# A helical minibinder against the ATP-binding domain of MJ1401

The target is the helicase ATP-binding domain of MJ1401, a probable ATP-dependent helicase from Methanocaldococcus jannaschii.

Target sequence: KAGLLNGDDLLIISATSSGKTLIGELAGIKNLIKTGKKFLFLVPLVALANQKYLEFKERYEKLGFKVSLRVGLGRIGKKVDVETSLDADIIVGTYEGIDYLIRTKRLKDIGTVVIDEIHSLNLEERGARLDGLIGRLRFLFKEAQKIYLSATIGNPKELAKQLNAKLVLYN

The starting binder has 85 residues and this sequence: DSSSAKELRAALRGRGMSSSGKRELLLKVFIALLKQFIKDFIKEVKEMMKDEDTSIAEIIKFIITSAQQLKDFNEEFEEFEEELQ

Modelled complex:
Amino acid sequence: KAGLLNGDDLLIISATSSGKTLIGELAGIKNLIKTGKKFLFLVPLVALANQKYLEFKERYEKLGFKVSLRVGLGRIGKKVDVETSLDADIIVGTYEGIDYLIRTKRLKDIGTVVIDEIHSLNLEERGARLDGLIGRLRFLFKEAQKIYLSATIGNPKELAKQLNAKLVLYN
Amino acid sequence: DSSSAKELRAALRGRGMSSSGKRELLLKVFIALLKQFIKDFIKEVKEMMKDEDTSIAEIIKFIITSAQQLKDFNEEFEEFEEELQ
């Protein structure tokens, strides 16, 4: 029904947060189990990334998955060990942190990208950077399933068309 | 690090994990996600009931939306489980 099994890109819209994350996590784990390719979970804010990282670590590392966190740009000598982070099955990160890894060609074997809070496209400065990130993901990782999660917005069908994604609308 | 986690990642990439093993892992993930969803659902309903500006109609709508999300989640899980057989 929703296309998770057949790999369609999805735009999932709900006023409530719990259901859309649930579907995104299942999709990412399904693809990881099926292909072994990495599951990326992207959020706009460092605080959200930390929160999701701890949740995913608690949930998935006891099942044998390696979970890592990528926040910030690491641009002034404060880089986390990038090689260790890239060896993970599941990478939780901020838009900017992950985009840096993409632009520097440090990410390979991506099976699923969940991009949470996609309604951030409406923010003037962040929206432009997010739009660039999405374009790079679509061009460089064509085979990865992209799953965009958003709060309620006024133009869901147009956004789905823009993202070339199947719309899954809750209310 | 752990070398066992690295071995498991290799197994996940199809090297040594059987269809039965993949289904078992998927089931564990499904249960963990379901438990979290139910926990979050109960918490949200409690908060809505305490909020004097939240109408009964809004609470019912939340319940209906949550039930639809659970239905979709279960259907995707069943389809994935069948694919692994």

The site centres on a helical stretch of the target running from S18 to K34, bordered by L4, L5, Y170 and the region from R59 to F65. The binder meets it mainly with helices 2 and 3. All structures and binding outcomes here are computed, not measured. Each candidate carries mutations to the binder and is compared with the template, the best design so far.

## Helix 3 along the target's central helix

The first candidate, F73->L, replaces a phenylalanine that rests on target L22 and L26. Predicted affinity is higher, and this design becomes the template. The leucine keeps target L26 and exchanges L22 for I23, which suggests that a smaller, branched side chain fits this aliphatic surface better.

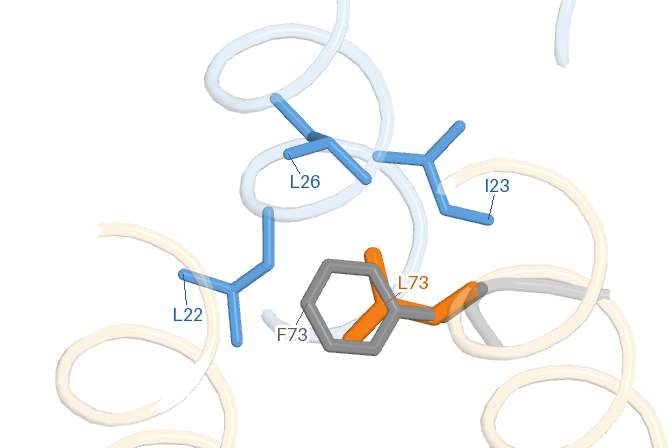
F73->L beside target L22, I23 and L26, with the old side chain gray, the new one orange and target residues blue. The close-ups each come from a single predicted structure, whose polar contacts are dashed; the text goes by what most predictions agree on, which may be fewer bonds.

F80->L makes the same substitution farther along helix 3, where the ring touches target L4, L5, L26, A27 and K30. Here predicted affinity is lower. Leucine no longer reaches target L4 or A27, and binder E83 loses its salt bridge to target K30. This broader patch probably needs a larger side chain.

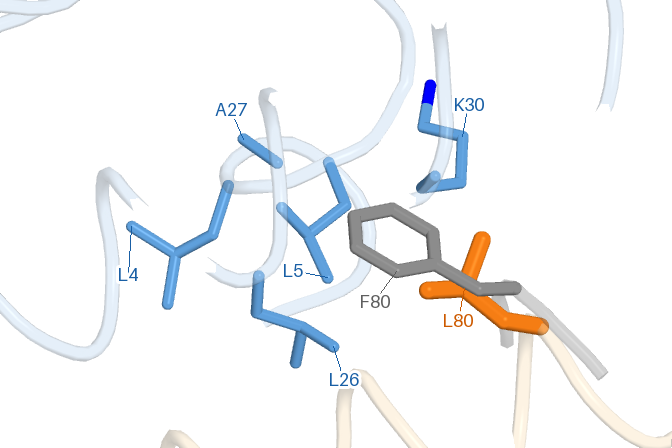
F80->L with target L4, L5, L26, A27 and K30.

The next candidate combines L73->Q and F80->Q, replacing the leucine on target I23 and L26 and the same phenylalanine. Predicted affinity falls. Binder Q73 touches target L22 and I23, while Q80 retains only K30. Both leave target L26, so poorer hydrophobic cover is a likely cause, though their shares cannot be separated.

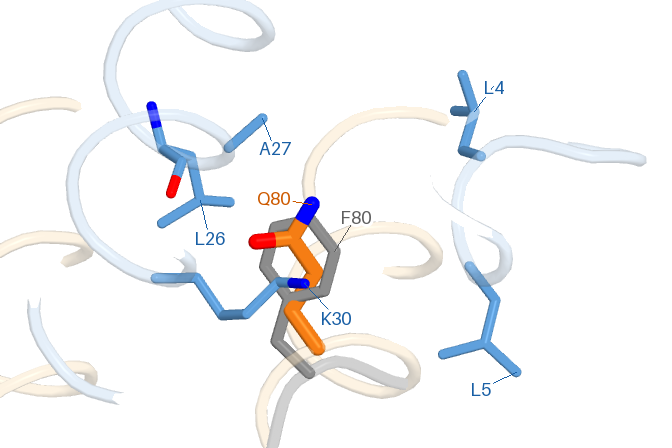
F80->Q with target L4, L5, L26, A27 and K30.

## Helices 1 and 2 at the edges of the site

L26->I and D40->F alter helix 2, where the leucine contacts target I33 and the aspartate lies against target S18. Predicted affinity is about the same, and the template stays. The isoleucine keeps target I33 and adds target L26, but binder F80 loses several contacts. The new ring at position 40 still meets only target S18, which offers little nonpolar surface.

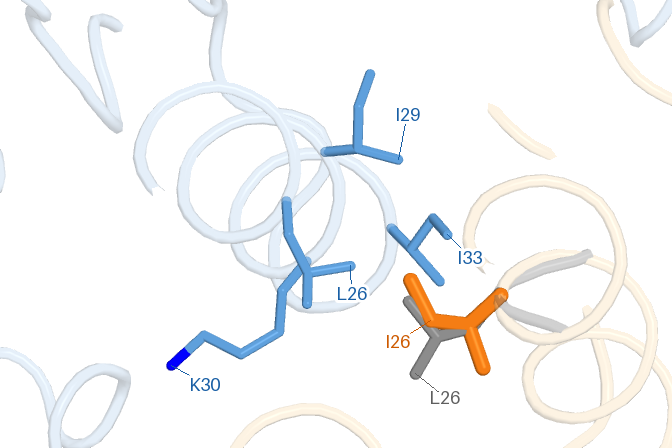
Binder L26->I among target L26, I29, K30 and I33.

R13->K changes a residue that forms a salt bridge with target D89, and its partner D72->N changes one that touches target K1 and hydrogen-bonds to Y170. The pair leaves predicted affinity essentially unchanged and is not adopted. Lysine preserves the salt bridge. Asparagine stays against target Y170 without the hydrogen bond, and binder E76 forms one to that tyrosine instead, perhaps compensating.

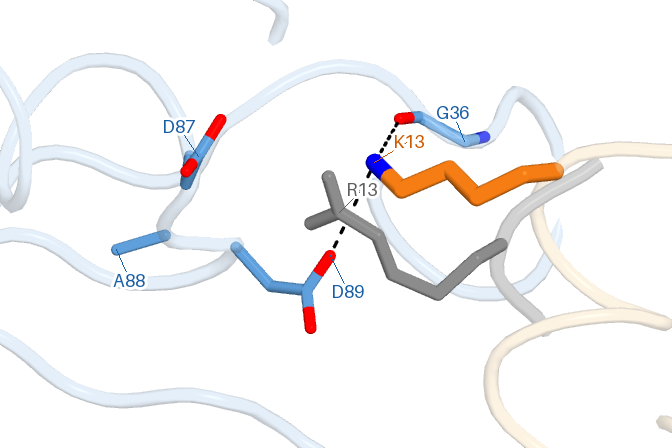
R13->K near target D87, A88 and D89.

## Polar contacts around target Y170

D72->E lengthens that same aspartate beside target K1 and Y170. Predicted affinity is lower. Glutamate keeps both neighbours and reaches target I23, but the hydrogen bond disappears with no replacement. Since the charge is unchanged, the extra length probably places the carboxylate poorly.

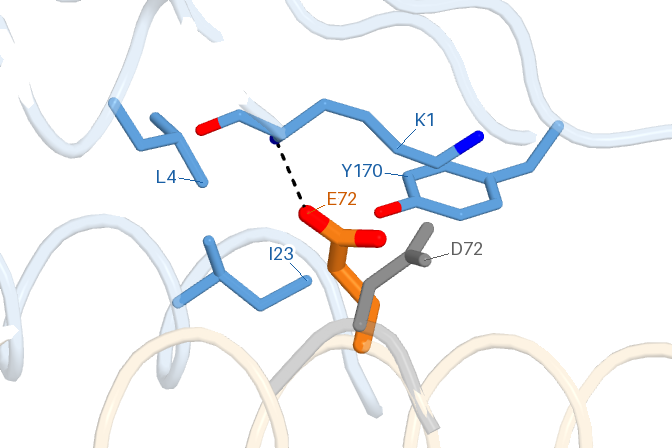
D72->E with target K1, L4, I23 and Y170.

Q69->A shortens a glutamine that hydrogen-bonds to target S14 and T16 and touches G19 and Y170. The result is a drop in predicted affinity. Alanine retains only target Y170, presumably lacking both the reach and the polar group to engage the serine and threonine.

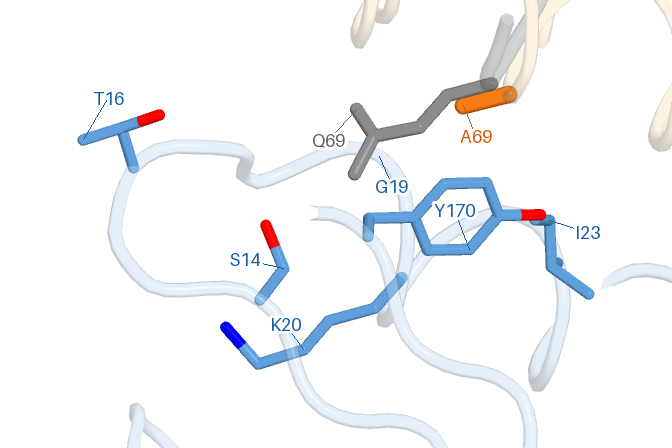
Q69->A with target S14, T16, G19 and Y170.

## Packing along helices 2 and 3

L33->G removes a helix 2 side chain that lies against target E25, L26 and R59. Predicted affinity is far lower. Glycine only grazes target L22, while binder V29 loses target Y60 and binder F80 loses target L26 and A27. The leucine appears to seat much of the interface, and glycine may also destabilize the helix.

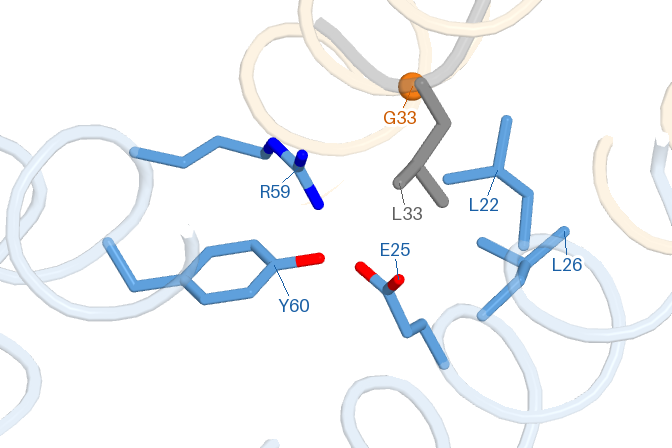
Binder L33->G with target L22, E25, L26, R59 and Y60.

F62->Y and F80->Y add hydroxyls to the ring on target T16 and the ring spanning target L4, L5, L26, A27 and K30. Predicted affinity rises, and both tyrosines join L73 in the template. Binder Y62 stays on target T16, and Y80 keeps target L26, A27 and K30 while leaving L4 and L5. Binder E76 gains target I23 and L26, and E83 packs against target K30. Helix 3 may settle more closely, but neither mutation can be credited alone.

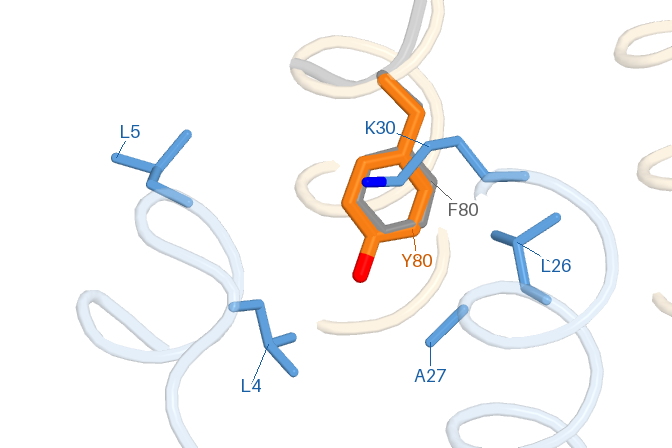
F80->Y with target L4, L5, L26, A27 and K30.

## The strand and loop side of the site

T65->I and N74->I replace a threonine that only brushes target S14, Y170 and N171 and an asparagine with no lasting target contact. Predicted affinity holds level, so neither is kept. Binder I65 meets target N171 as binder K61 loses it, possibly an even exchange, and I74 remains clear of the target.

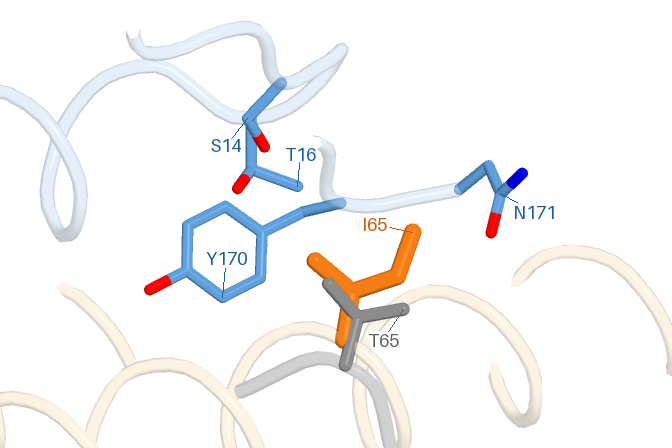
T65->I with target S14, T16, Y170 and N171.

D72->A trims the aspartate that touches and hydrogen-bonds to target Y170. This candidate has lower predicted affinity. Alanine makes only faint contact with target I23 and Y170. Taken with the asparagine and glutamate variants, this suggests that the position suits a polar side chain of aspartate's length.

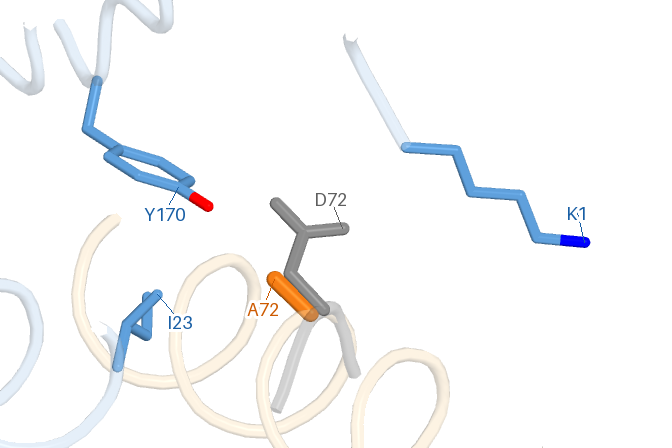
D72->A with target K1, I23 and Y170.

T65->I returns with Q69->E, changing the lightly engaged threonine near target N171 and the glutamine bonded to target S14 and T16. Predicted affinity declines. Glutamate keeps those hydrogen bonds, and isoleucine touches target T16 and N171, while binder K61 again loses N171. These contacts do not readily explain the decline.

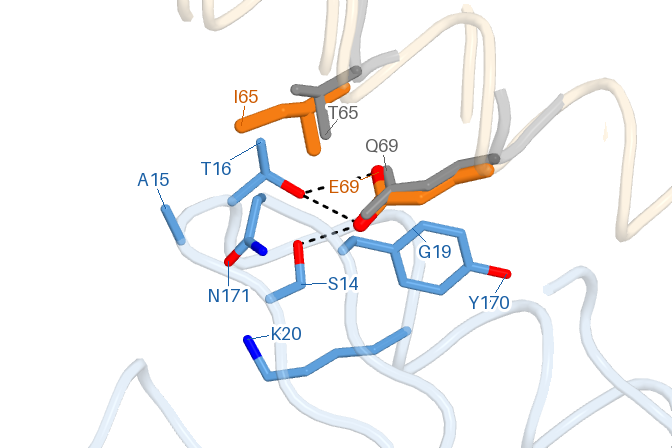
Q69->E and T65->I with target S14, T16, G19, Y170 and N171.

## Around target R59 to F65, and across the site

R9->K and Q36->E replace an arginine against target G64 and a glutamine that touches target L22 and hydrogen-bonds to R59. Together they give lower predicted affinity. Lysine barely reaches target D87, and glutamate forms a salt bridge with target R59 but leaves L22. Binder E76 also loses target I23 and L26, so lost packing may outweigh the new charge pair.

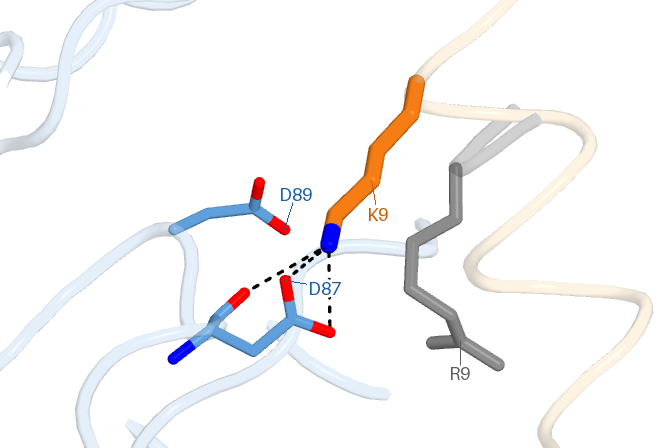
R9->K near target D87 and D89, with the old binder laid onto the new pose.

R15->G, at a position with no sustained target contact, accompanies Q69->E at the glutamine bonded to target S14 and T16. Predicted affinity changes little, and the template stands. Glycine makes no steady contact either, while glutamate preserves the bonds, probably because it matches glutamine's reach and can accept hydrogen bonds from hydroxyls.

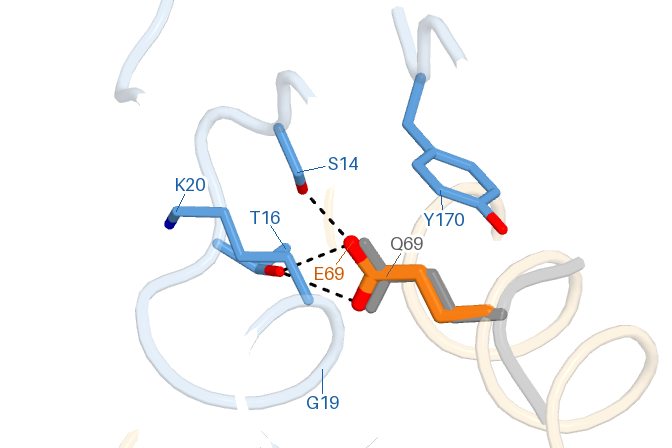
Q69->E with target S14, T16, G19, K20 and Y170.

Another candidate pairs Q69->E, again beside target S14 and T16, with L8->T at a leucine that skims target L63 and G64. Predicted affinity is comparable to the template's, and neither mutation is retained. Threonine touches both target residues and hydrogen-bonds to the L63 backbone, and glutamate again keeps its bonds. The earlier decline with T65->I may therefore belong to that particular combination.

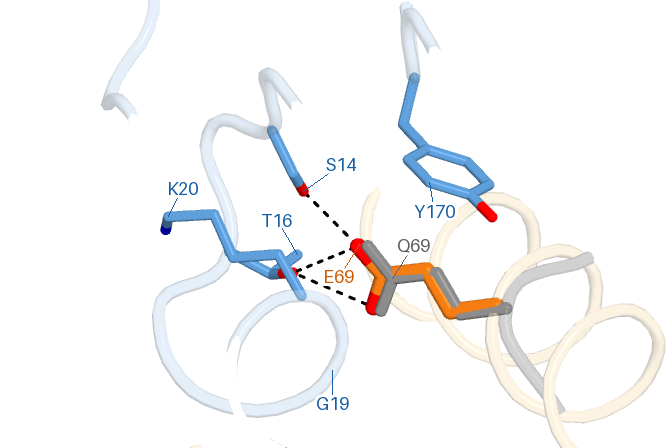
Q69->E, from the pairing with L8->T, with target S14, T16, G19 and Y170.

L26->A shortens the binder leucine lying on target K30 and I33. Predicted affinity drops sharply. Alanine scarcely touches target I33, binder V29 loses target Y60, and binder E76 loses target I23 and L26. Since isoleucine was tolerated in an earlier pair, hydrophobic bulk seems to be what this position needs.

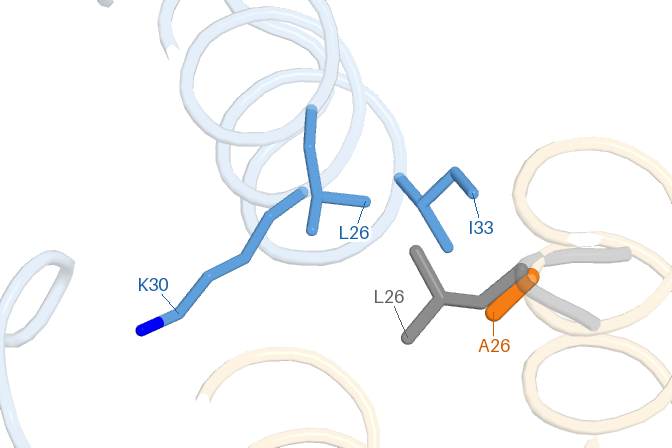
Binder L26->A with target L26, K30 and I33.

L8->T next comes with I64->R, changing the leucine at the fringe of target L63 and G64 and an isoleucine with no stable target contact. There is no clear shift in predicted affinity, and the template is kept. Threonine touches both target residues, this time without the hydrogen bond, and arginine does not engage the target. Both positions appear peripheral.

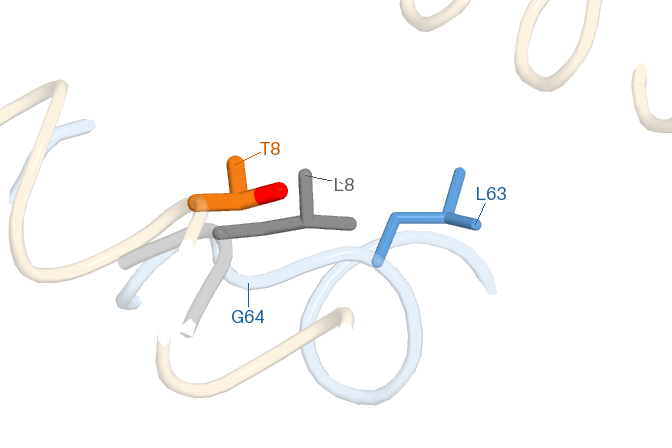
L8->T beside target L63 and G64.

L12->I and E76->D replace a leucine on target F65 and a glutamate that touches target L4, I23 and L26 and hydrogen-bonds to the A27 backbone. Predicted affinity stays about level, and the pair is set aside. Isoleucine keeps target F65, whereas aspartate only brushes target A2, I23 and L26. The glutamate's contacts may thus matter less than their extent suggests.

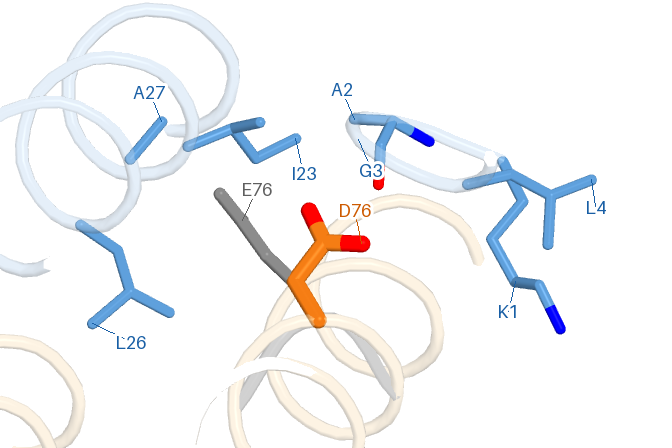
E76->D with target A2, L4, I23, L26 and A27.

## The assembled interface

The best design carries F62->Y, F73->L and F80->Y. Its predicted affinity is far higher than that of the starting binder, and its interface is modelled with confidence.

Final sequence: DSSSAKELRAALRGRGMSSSGKRELLLKVFIALLKQFIKDFIKEVKEMMKDEDTSIAEIIKYIITSAQQLKDLNEEFEEYEEELQ

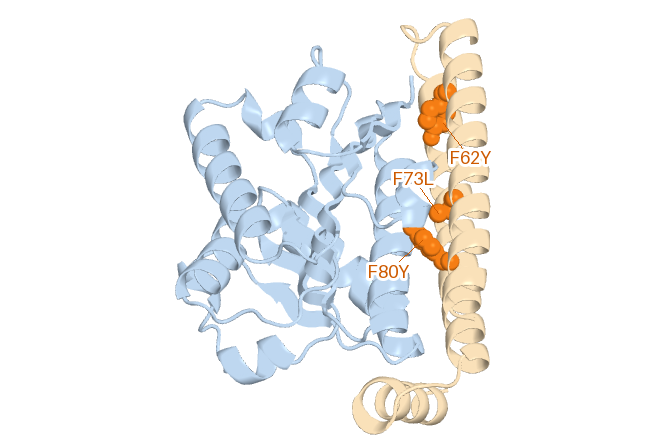
The final complex, with the target pale blue, the binder pale orange and the side chains that differ from the start as orange spheres.

The predictions favor a binder that covers the target's central helix with substantial hydrophobic side chains. On helix 2, binder L33 against target E25, L26 and R59 and a large aliphatic residue at 26 against target K30 and I33 matter most. On helix 3, they favor leucine at 73 against target I23 and L26 and an aromatic ring at 80 over target L26, A27 and K30. Tyrosine at 80 is supported only together with tyrosine at 62.

At the polar end, the predictions favor a side chain at binder position 69 that can hydrogen-bond to target S14 and T16, with glutamine the safer choice, and a short polar residue at 72 beside target Y170. The changes to avoid are truncating binder 26, 33, 69 or 72, lengthening 72, removing the ring at 80, and making 73 and 80 both polar. An added salt bridge or hydrogen bond at the rim does not guarantee higher predicted affinity.